# Shaping a nanobody interface against the methyltransferase RsmD

The starting design was a 120-residue nanobody, modelled against the clostridial 16S rRNA (guanine(966)-N(2))-methyltransferase RsmD. All structures and binding effects described here came from computation, and none was measured in a laboratory.

Target sequence: MRVIAGEFGGRRLDPIEGTDIRPTSDKVKESLFNILGDTVIDSIFLDLFGGTGGIGIEALSRGAKHVVFIDTSIKSIKVLKGNLKNLNVEDNVEVFHTDYSTAIGKLHKYNKQFDIIFIDPPYSVGMAKAALEELDKNPIIAQSGLVIVEHDSRDDMPQRVGKLHMCRIKQYGNTTLSFYNINEQMQQKEE

Starting nanobody sequence: QVQLVESGGGLVQAGGSLRLSCAASGSSISRATVGWYRQAPGKQREVVATSRTGLLPVYADSVKGRFTISRDNDKNTVDLQMNNLKPEDTADYYCRARYYDPGYRAYDYWGQGTQVTVSS

Predicted starting complex, target first:
């Protein structure tokens, strides 16, 4: 519900009205951006499930160049746009009211690439896996880019989806972050 | 073709100041994200400061309050004012300009560097 660090550190974000959908905890968000470190600076960031904007706005606060937000919920989009306006960052973002699959297809058609892609779909590991499959089918990740999935720790996330390989996993109780890249050579260094 | 030339490095006593300058040619930096990076012997290149459009500059924690990045779009330069220098600031300092095409592909241009040595 708040920005943790960077330019907007300490600023509050409005919640989505009428739901108890919990944003990413401050602990998980802080750990994510500690892991990402300097890669956030001057990055192009995709928040594939925008919600209130918590993750994508944290990226801007910590140095991202540009953030694209996707969400299917008109309620979420209204809250997100309000948060972006209150921070006066509308020129550094794009917001699309559409589903993730349509968004990935359009971004691919227009030859867009992202340094960091964040995936936190509601309710189902099936949707997370489907989003990874769509990214493999319609690649929009930069060569050295990362895809991060926030999911329930009980979910069994795949080690590989096509060219996307899990390169890191970090658990925080009931929440887990799984990291994917397209660097096929990491397995070959083992021998 | 974008080219970057750094200047202003040298030897300075701890507590002193230096001003680095990066002159760009071939394209305007007004459309770039510009920054300063440094690399000490045996260490990885690290970010020192970056300037991004519409938002505040970003500084490494180790230099906050001591270093100030500024740009001059008319002169096509980006400067780094370094105050209260410490021996730990000794490194090769590099200017970087990053341009983005409509597909968000980044094109990085680097200068050849300028040496800063801070004596105790």
């Amino acid at each position: 519900m708040r920005v943790i660090a960077g330019e907007f550190g300490g600023r509050r974000l409005d919640p989505i009205e009428g739901t108890d959908i919990r944003p990413t905890s401050d602990k998980v968000k802080e750990s994510l951006f500690n892991i990402l470190g300097d890669t956030v600076i001057d990055s192009i960031f995709l928040d594939l499930f925008g919600g209130t904007g918590g993750i994508g706005i944290e990226a801007l606060s910590r140095g991202a160049k540009h953030v694209v937000f996707i969400d299917t919920s008109i309620k979420s989009i209204k809250v997100l746009k309000g948060n972006l306006k209150n921070l006066n960052v509308e020129d550094n973002v794009e917001v699309f009211h559409t589903d993730y699959s349509t968004a990935i297809g359009k971004l691919h058609k227009y030859n867009k690439q992202f340094d960091i892609i964040f995936i936190d779909p509601p309710y189902s590991v099936g949707m997370a896996k489907a989003a990874l499959e769509e990214l493999d089918k319609n690649p929009i990740i930069a060569q050295s880019g990362l895809v991060i999935v926030e999911h329930d720790s009980r979910d069994d996330m795949p080690q590989r989806v096509g060219k996307l390989h899990m390169c890191r996993i970090k658990q925080y109780g009931n929440t887990t972050l799984s990291f994917y890249n397209i660097n096929e050579q990491m397995q070959q260094k083992e021998e | 073709q974008v080219q970057l030339v750094e200047s202003g490095g040298g030897l300075v006593q701890a507590g002193g100041s230096l001003r680095l300058s990066c002159a760009a040619s071939g394209s305007s930096i007004s459309r770039a994200t510009v920054g300063w990076y440094r690399q000490a012997p045996g260490k990885q290149r690290e970010v020192v400061a970056t300037s991004r459009t519409g938002l505040l500059p970003v500084y490494a924690d180790s230099v906050k309050g001591r270093f100030t990045i500024s740009r001059d779009n008319d002169k096509n330069t980006v400067d780094l004012q370094m105050n209260n220098l410490k021996p730990e600031d000794t490194a090769d300092y590099y200017c970087r300009a990053r341009y983005y095409d409509p597909g968000y592909r980044a094109y990085d241009y680097w200068g050849q560097g300028t040496q800063v040595t801070v004596s105790s």

Numbering runs sequentially along each chain rather than by an antibody scheme. The nanobody sat mainly on loops of the target. Its CDR2 lay against the target's Glu7, Ile41, Gly63 and Asn92, while framework Val47 rested on the target's Asp38 and Ile41. Thr33 in CDR1 and several CDR3 residues gathered around the target's Asp42, and the tip of CDR3 reached the target's Lys112 to Phe114.

Each variant was compared with the reference, the best design up to that point, and its replacements were carried forward only if it did better.

## CDR2 and the tip of CDR3

Together, R52E, L56Y, G103R and Y104S were expected to hurt binding badly. The variant found no reliable pose, so only the old contacts offered clues. In CDR2, Arg52 had formed a salt bridge with the target's Glu7, which a glutamate would tend to repel. In CDR3, Tyr104 had lain among the target's Ile44, His66, Val68, Lys112 and Phe114 and hydrogen-bonded to its His66 and Glu94. Serine is probably too small to fill that space.

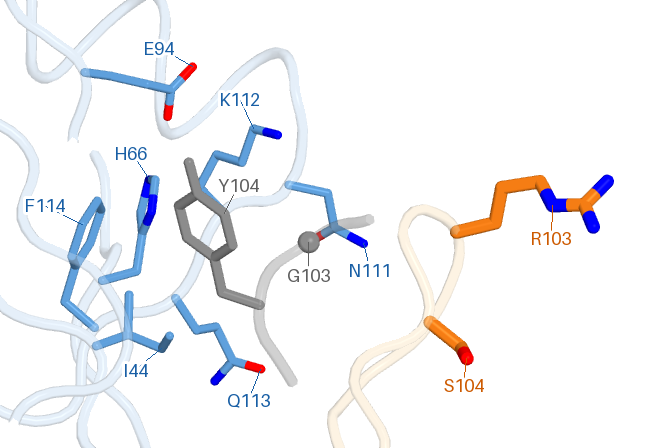
Y104S and G103R laid onto the reference pose near the target's Ile44, His66, Glu94 and Gln113, with old side chains gray, new ones orange and target residues blue. In every panel, a dashed line is a polar contact in that particular model; a bond that most other predictions lack is treated as absent in the text.

The combination R52F, R96D, R98K and Y104P was also expected to hurt greatly, and left the binding mode uncertain. The nanobody's Arg96 had paired with the target's Asp42, so aspartate risked turning attraction into repulsion. Proline at 104 offered neither tyrosine's broad ring nor its hydroxyl.

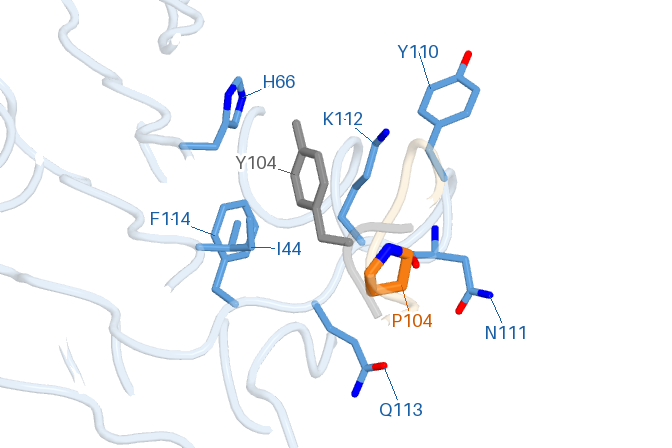
Y104P laid onto the reference pose beside the target's Ile44, His66 and Phe114.

With R52D, T53Y and L56R, all in CDR2, binding was expected to suffer severely. No dependable placement emerged. Thr53 and Leu56 had hydrogen-bonded through their backbones to the target's Asn92 and Glu7, bonds that new side chains need not break. Aspartate at 52, however, could supply neither arginine's charge nor its hydrogen bonds to the target's backbone.

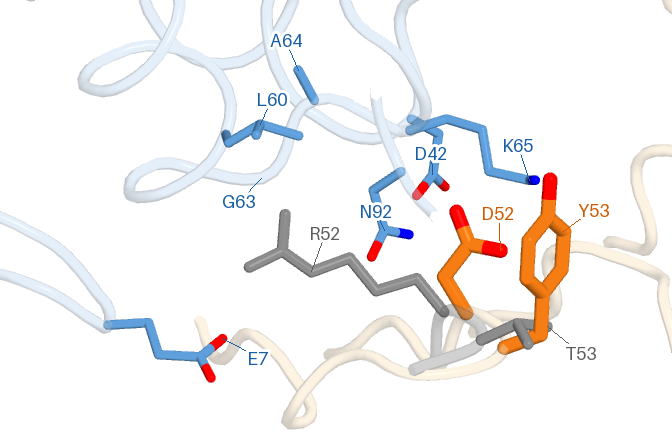
R52D and T53Y laid onto the reference pose near the target's Glu7, Gly63, Ala64 and Asn92.

## Around the target's Asp42 and Asp115

L55Q, V58I, Y100R and P102S were jointly expected to help. In CDR3, Arg100 kept the tyrosine's hydrogen bond to the backbone of the target's Asp42 and its contacts with Ile44 and Lys65, and added a salt bridge to Asp115. Arginine plausibly suited this site because its long stem can lie along neighbors while its tip reaches an acid. Ser102 preserved the backbone bond to the target's Lys112. In CDR2, the larger Ile58 touched the target's Gly63 as well as Ile41, whereas Gln55 gave up leucine's contacts with Glu7 and Phe8 and only grazed Asn92.

Elsewhere in the nanobody, Thr33 gained a hydrogen bond and Arg98 a salt bridge to the target's Asp42, while Val47, Thr50 and Arg52 lost some contact. No replacement could be credited alone, and all four entered the new reference.

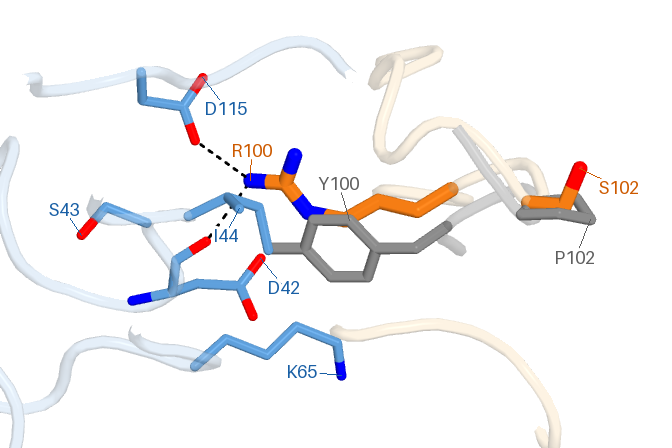
Y100R and P102S near the target's Asp42, Ile44, Lys65 and Asp115.

A variant carrying T33H, R52L and R100W was expected to hurt by a wide margin. His33 still hydrogen-bonded to the target's Asp42, and Leu52 touched its Lys65. Trp100 lay against the target's Asp42, Ile44 and Lys65 but lost both the hydrogen bond and the Asp115 salt bridge. The pose shifted, and the nanobody's Val47, Thr50 and Ile58 came away from the target's Asp38 and Ile41. The added bulk apparently did not make up for these losses.

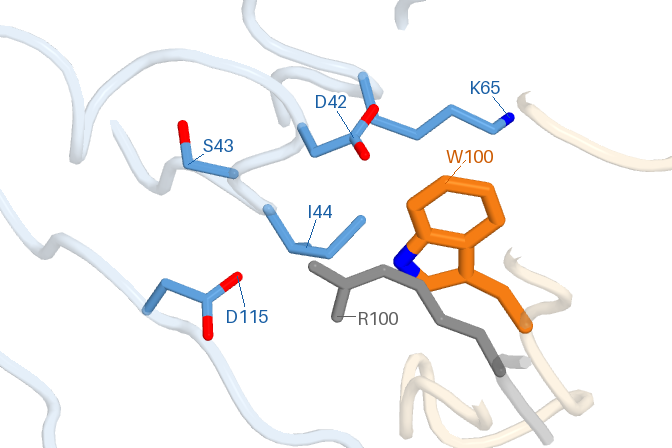
R100W beside the target's Asp42, Ile44, Lys65 and Asp115.

For T33I, R52F and G103A, the expectation was again heavy harm, with no settled pose. Isoleucine lacked the hydroxyl that Thr33 could offer the target's Asp42. Alanine may have constrained the CDR3 turn where Gly103 bonded, backbone to backbone, with the target's Gln113. Arg52 had only brushed the target in this reference, so its contacts explained little.

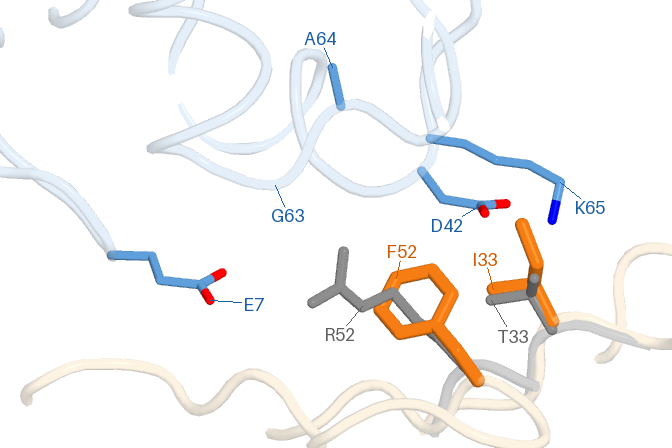
R52F and T33I laid onto the reference pose near the target's Glu7, Asp42 and Gly63.

R52K, I58T, R98S and R100K were expected to hurt sharply as a set, and the variant could not be placed with confidence. Ser98 removed a charge that had paired with the target's Asp42, and Thr58 offered its Ile41 less nonpolar surface. The lysines kept the positive charge, but lack arginine's flat tip, which can donate hydrogen bonds to several partners.

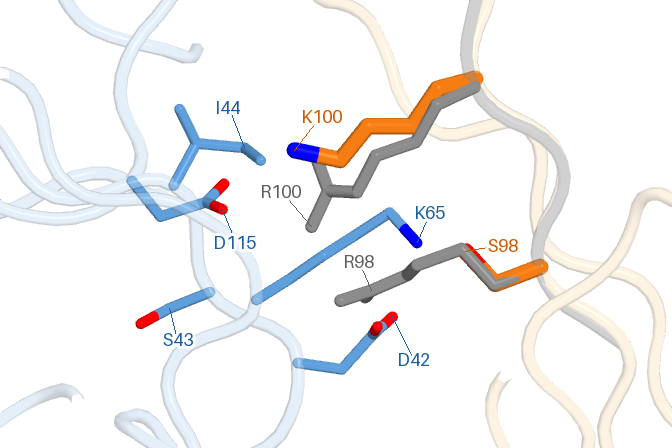
R100K and R98S laid onto the reference pose near the target's Asp42, Ile44 and Asp115.

## The target's Asn111 to Asp115 loop and its neighbors

The replacements R52L, Q55E, G103S and R105K were expected to hurt considerably. In CDR3, Ser103 kept the backbone bond to the target's Gln113 and added one to Asn111, while Lys105 settled more fully against Gln113. In CDR2, Leu52 touched the target's Asp42, but Glu55 brought a negative charge close to its Glu7. That repulsion, or the loss of Arg52, may have outweighed the new contacts.

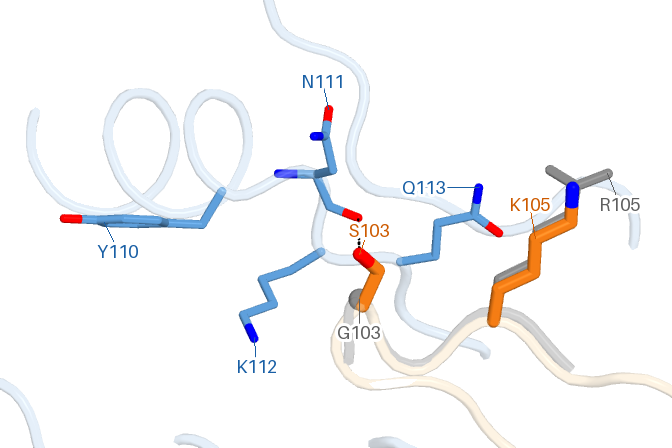
G103S and R105K along the target's Asn111, Lys112 and Gln113.

Combining R52S, I58H, R100F and R105Y was expected to hurt markedly, and yielded no trustworthy pose. Phe100 could not form a salt bridge with the target's Asp115, and His58 put a polar ring where isoleucine had met the target's Ile41. Removing three arginines may also have been unfavorable at a site with several acidic residues.

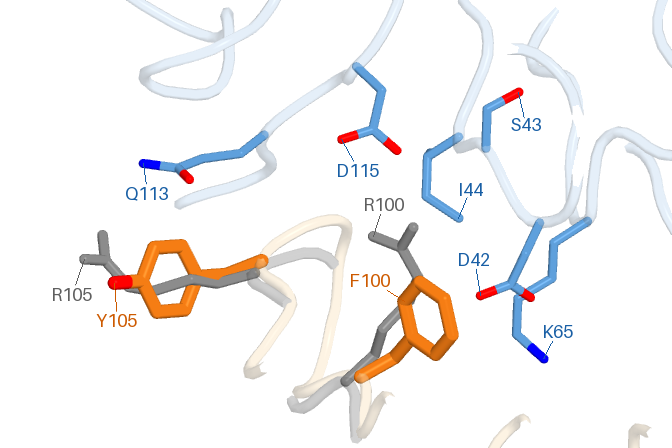
R100F and R105Y laid onto the reference pose near the target's Asp42, Gln113 and Asp115.

Within CDR3, R98E, R100K and G103Q were expected to do great harm. The pose was uncertain, but Glu98 reversed a charge that had faced the target's Asp42, making repulsion a likely contributor. The effects of lysine at 100 and of losing glycine's flexibility at 103 could not be separated from it.

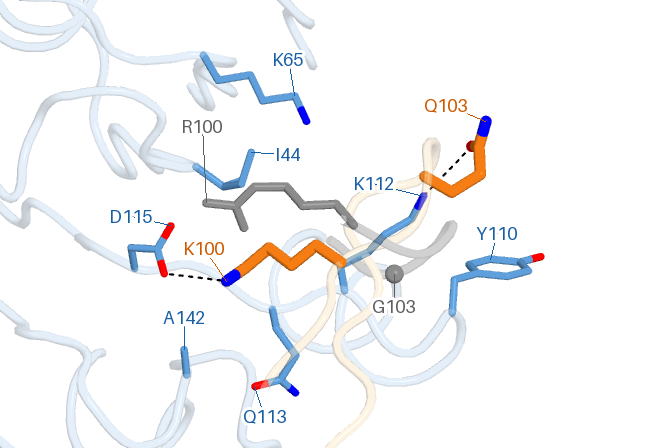
R100K and G103Q with the target's Ile44, Lys65, Gln113 and Asp115.

## Between the target's Ile41 and His66

T33D, I58F and R98K made a variant expected to hurt binding severely, with no clear docking position. Asp33 placed an acid where threonine had hydrogen-bonded to the target's acidic Asp42. Phe58 may have been too bulky beside the target's Ile41 and Gly63, and Lys98 may not have reproduced arginine's salt bridge.

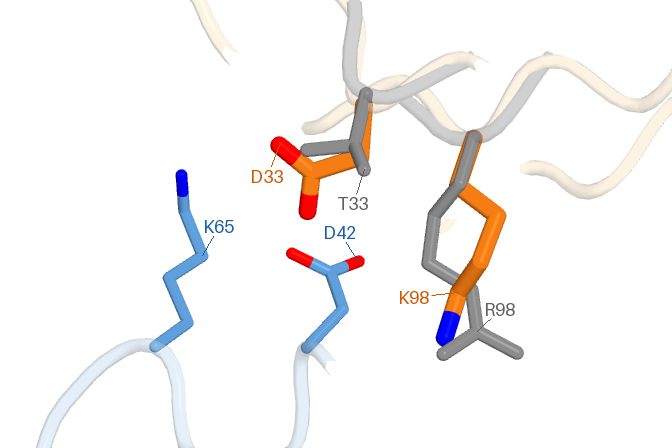
T33D and R98K laid onto the reference pose near the target's Asp42 and Lys65.

Introducing T33V, R100Y, Y104A and R105Q was likewise expected to hurt a great deal. No reliable pose was found. Valine mimicked threonine's shape without its hydroxyl, and the return to Tyr100 gave up the charge facing the target's Asp115. Ala104 removed the ring that had spanned the target's Ile44, His66 and Phe114.

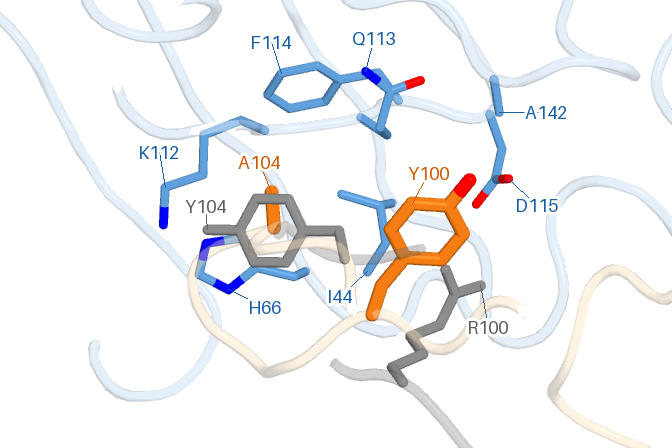
Y104A and R100Y with the target's Ile44, His66, Phe114 and Asp115.

From T50D, R52P and Y104F, substantial harm was expected, and the placement remained unresolved. Asp50 set a charge where threonine had touched the target's nonpolar Ile41, and Pro52 may have distorted CDR2. Phe104 kept the ring but lacked the hydroxyl for bonding to the target's His66 and Glu94, a loss whose individual cost remained unknown.

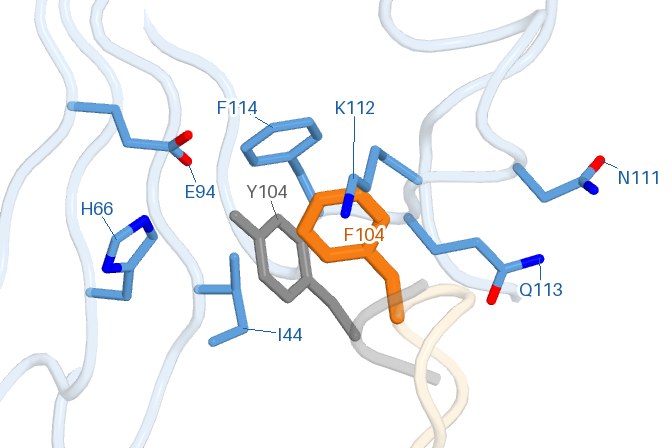
Y104F laid onto the reference pose among the target's Ile44, His66, Glu94 and Phe114.

Taken together, T33S, T50M and S102E were expected to help. Ser33 made less surface contact than threonine but kept the hydrogen bond to the target's Asp42. Met50 reached both Ile41 and Asp42 of the target, where threonine had touched only Ile41, so its long, flexible side chain plausibly filled the space better. Glu102 retained the backbone bond to the target's Lys112, with no salt bridge evident.

Nearby, the nanobody's Val47 regained contact with the target's Ile41, and Gln55 hydrogen-bonded to the backbone of the target's Lys65 and rested against its Asn92. This variant became the reference, with all three replacements sharing the credit.

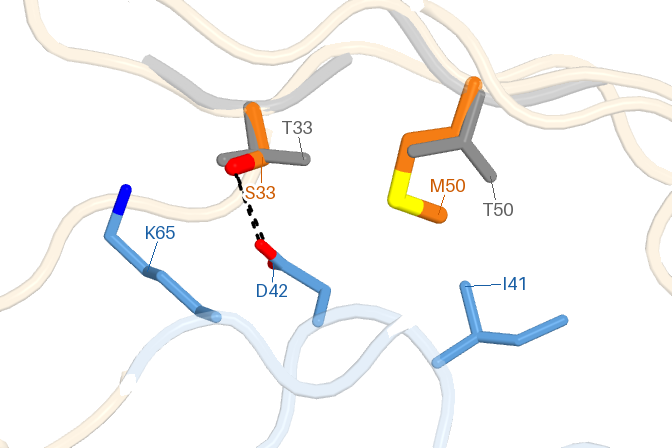
T33S and T50M beside the target's Ile41, Asp42 and Lys65.

## Polar contacts along the three CDRs

Q55I, R98Y and R100H were expected to hurt strongly, and gave no credible pose. Isoleucine could not repeat Gln55's hydrogen bond to the target's Lys65. Histidine, shorter than arginine and usually neutral, was probably a poor partner for the target's Asp115. Arg98 had made only slight contact with the target's Asp42 in this reference.

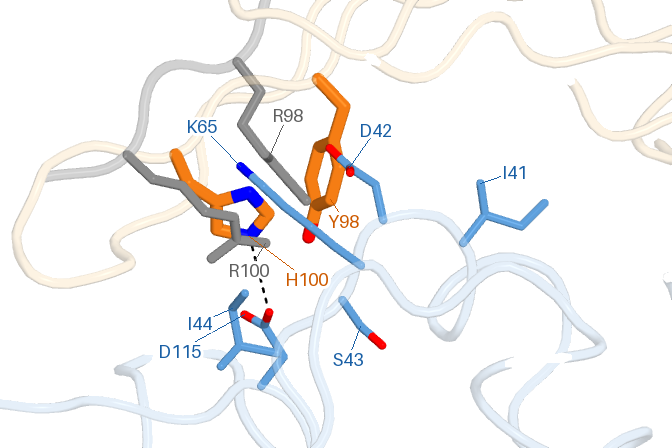
R100H and R98Y with the target's Asp42, Ile44, Lys65 and Asp115.

A variant with S33L, R52H, L56I and Y104E was expected to hurt just as clearly and by a large margin, again without a firm pose. Leu33 could not replace serine's hydrogen bond to the target's Asp42, and His52 may have fallen short of the target's Gly63 backbone. Glu104 exchanged an aromatic ring for an acid near the target's Glu94.

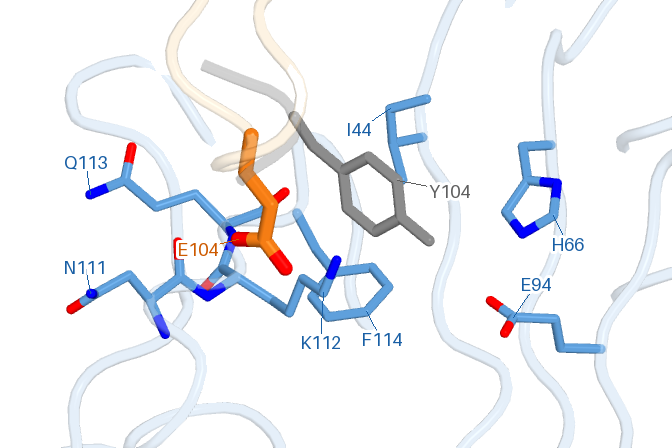
Y104E laid onto the reference pose among the target's Ile44, His66, Glu94 and Phe114.

As for Q55T, R98Y and E102Y, these were expected to hurt badly, and the binding mode was uncertain. Thr55 may have been too short to reach the target's Lys65. Arg98 had scarcely touched the target and Glu102 had bonded through its backbone, so the old contacts did not readily explain so large a loss.

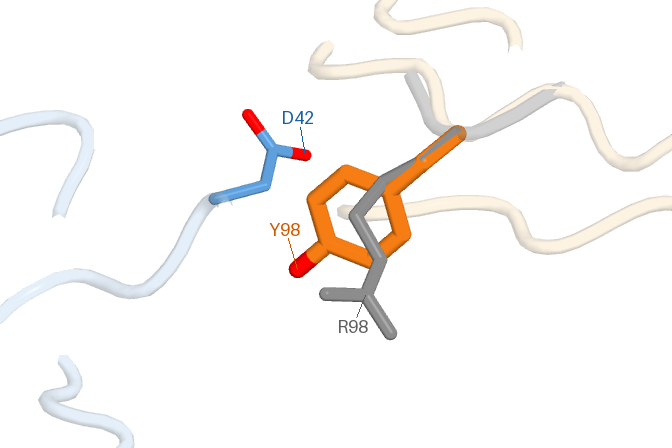
R98Y laid onto the reference pose next to the target's Asp42.

## What the predictions favor on RsmD

The best design overall carried T33S, T50M, L55Q, V58I, Y100R and P102E. Its modelled interface was well defined, and these replacements together were expected to help greatly relative to the start.

Final nanobody sequence: QVQLVESGGGLVQAGGSLRLSCAASGSSISRASVGWYRQAPGKQREVVAMSRTGQLPIYADSVKGRFTISRDNDKNTVDLQMNNLKPEDTADYYCRARYRDEGYRAYDYWGQGTQVTVSS

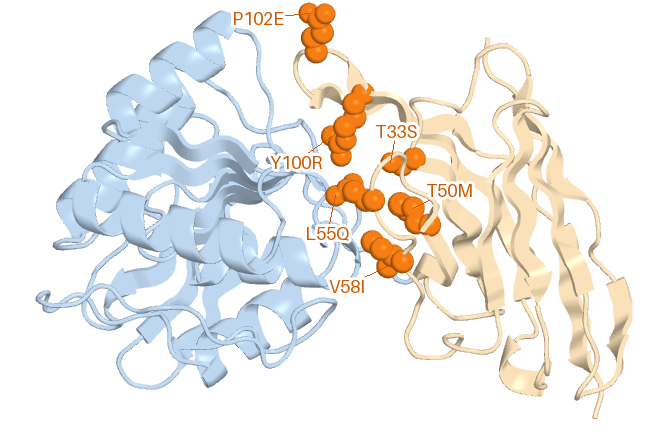
The whole final complex, with the target pale blue, the nanobody pale orange and the side chains that differ from the start as orange spheres.

Because replacements always came in groups, the preferences at individual positions remain inferences. The predictions favor meeting the target's acids with positive charges and hydrogen-bond donors: Arg96 and a small hydroxyl side chain at 33 for Asp42, and Arg100 for Asp115. They favor nonpolar Val47, Met50 and Ile58 around the target's Ile41, and Gln55 reaching the backbone of its Lys65.

At the CDR3 tip, they favor keeping the backbone bonds from positions 102 and 103 to the target's Lys112 and Gln113, with Tyr104 lying among its Ile44, His66 and Phe114 and bonding to Glu94. Every variant that replaced the nanobody's Arg52, Arg98, Gly103, Tyr104 or Arg105 fared far worse, so these are best retained, even where their contacts looked modest. The predictions argue against acidic side chains facing the target's Glu7, Asp42 or Glu94, and against trading a hydrogen bond or salt bridge for bulk alone.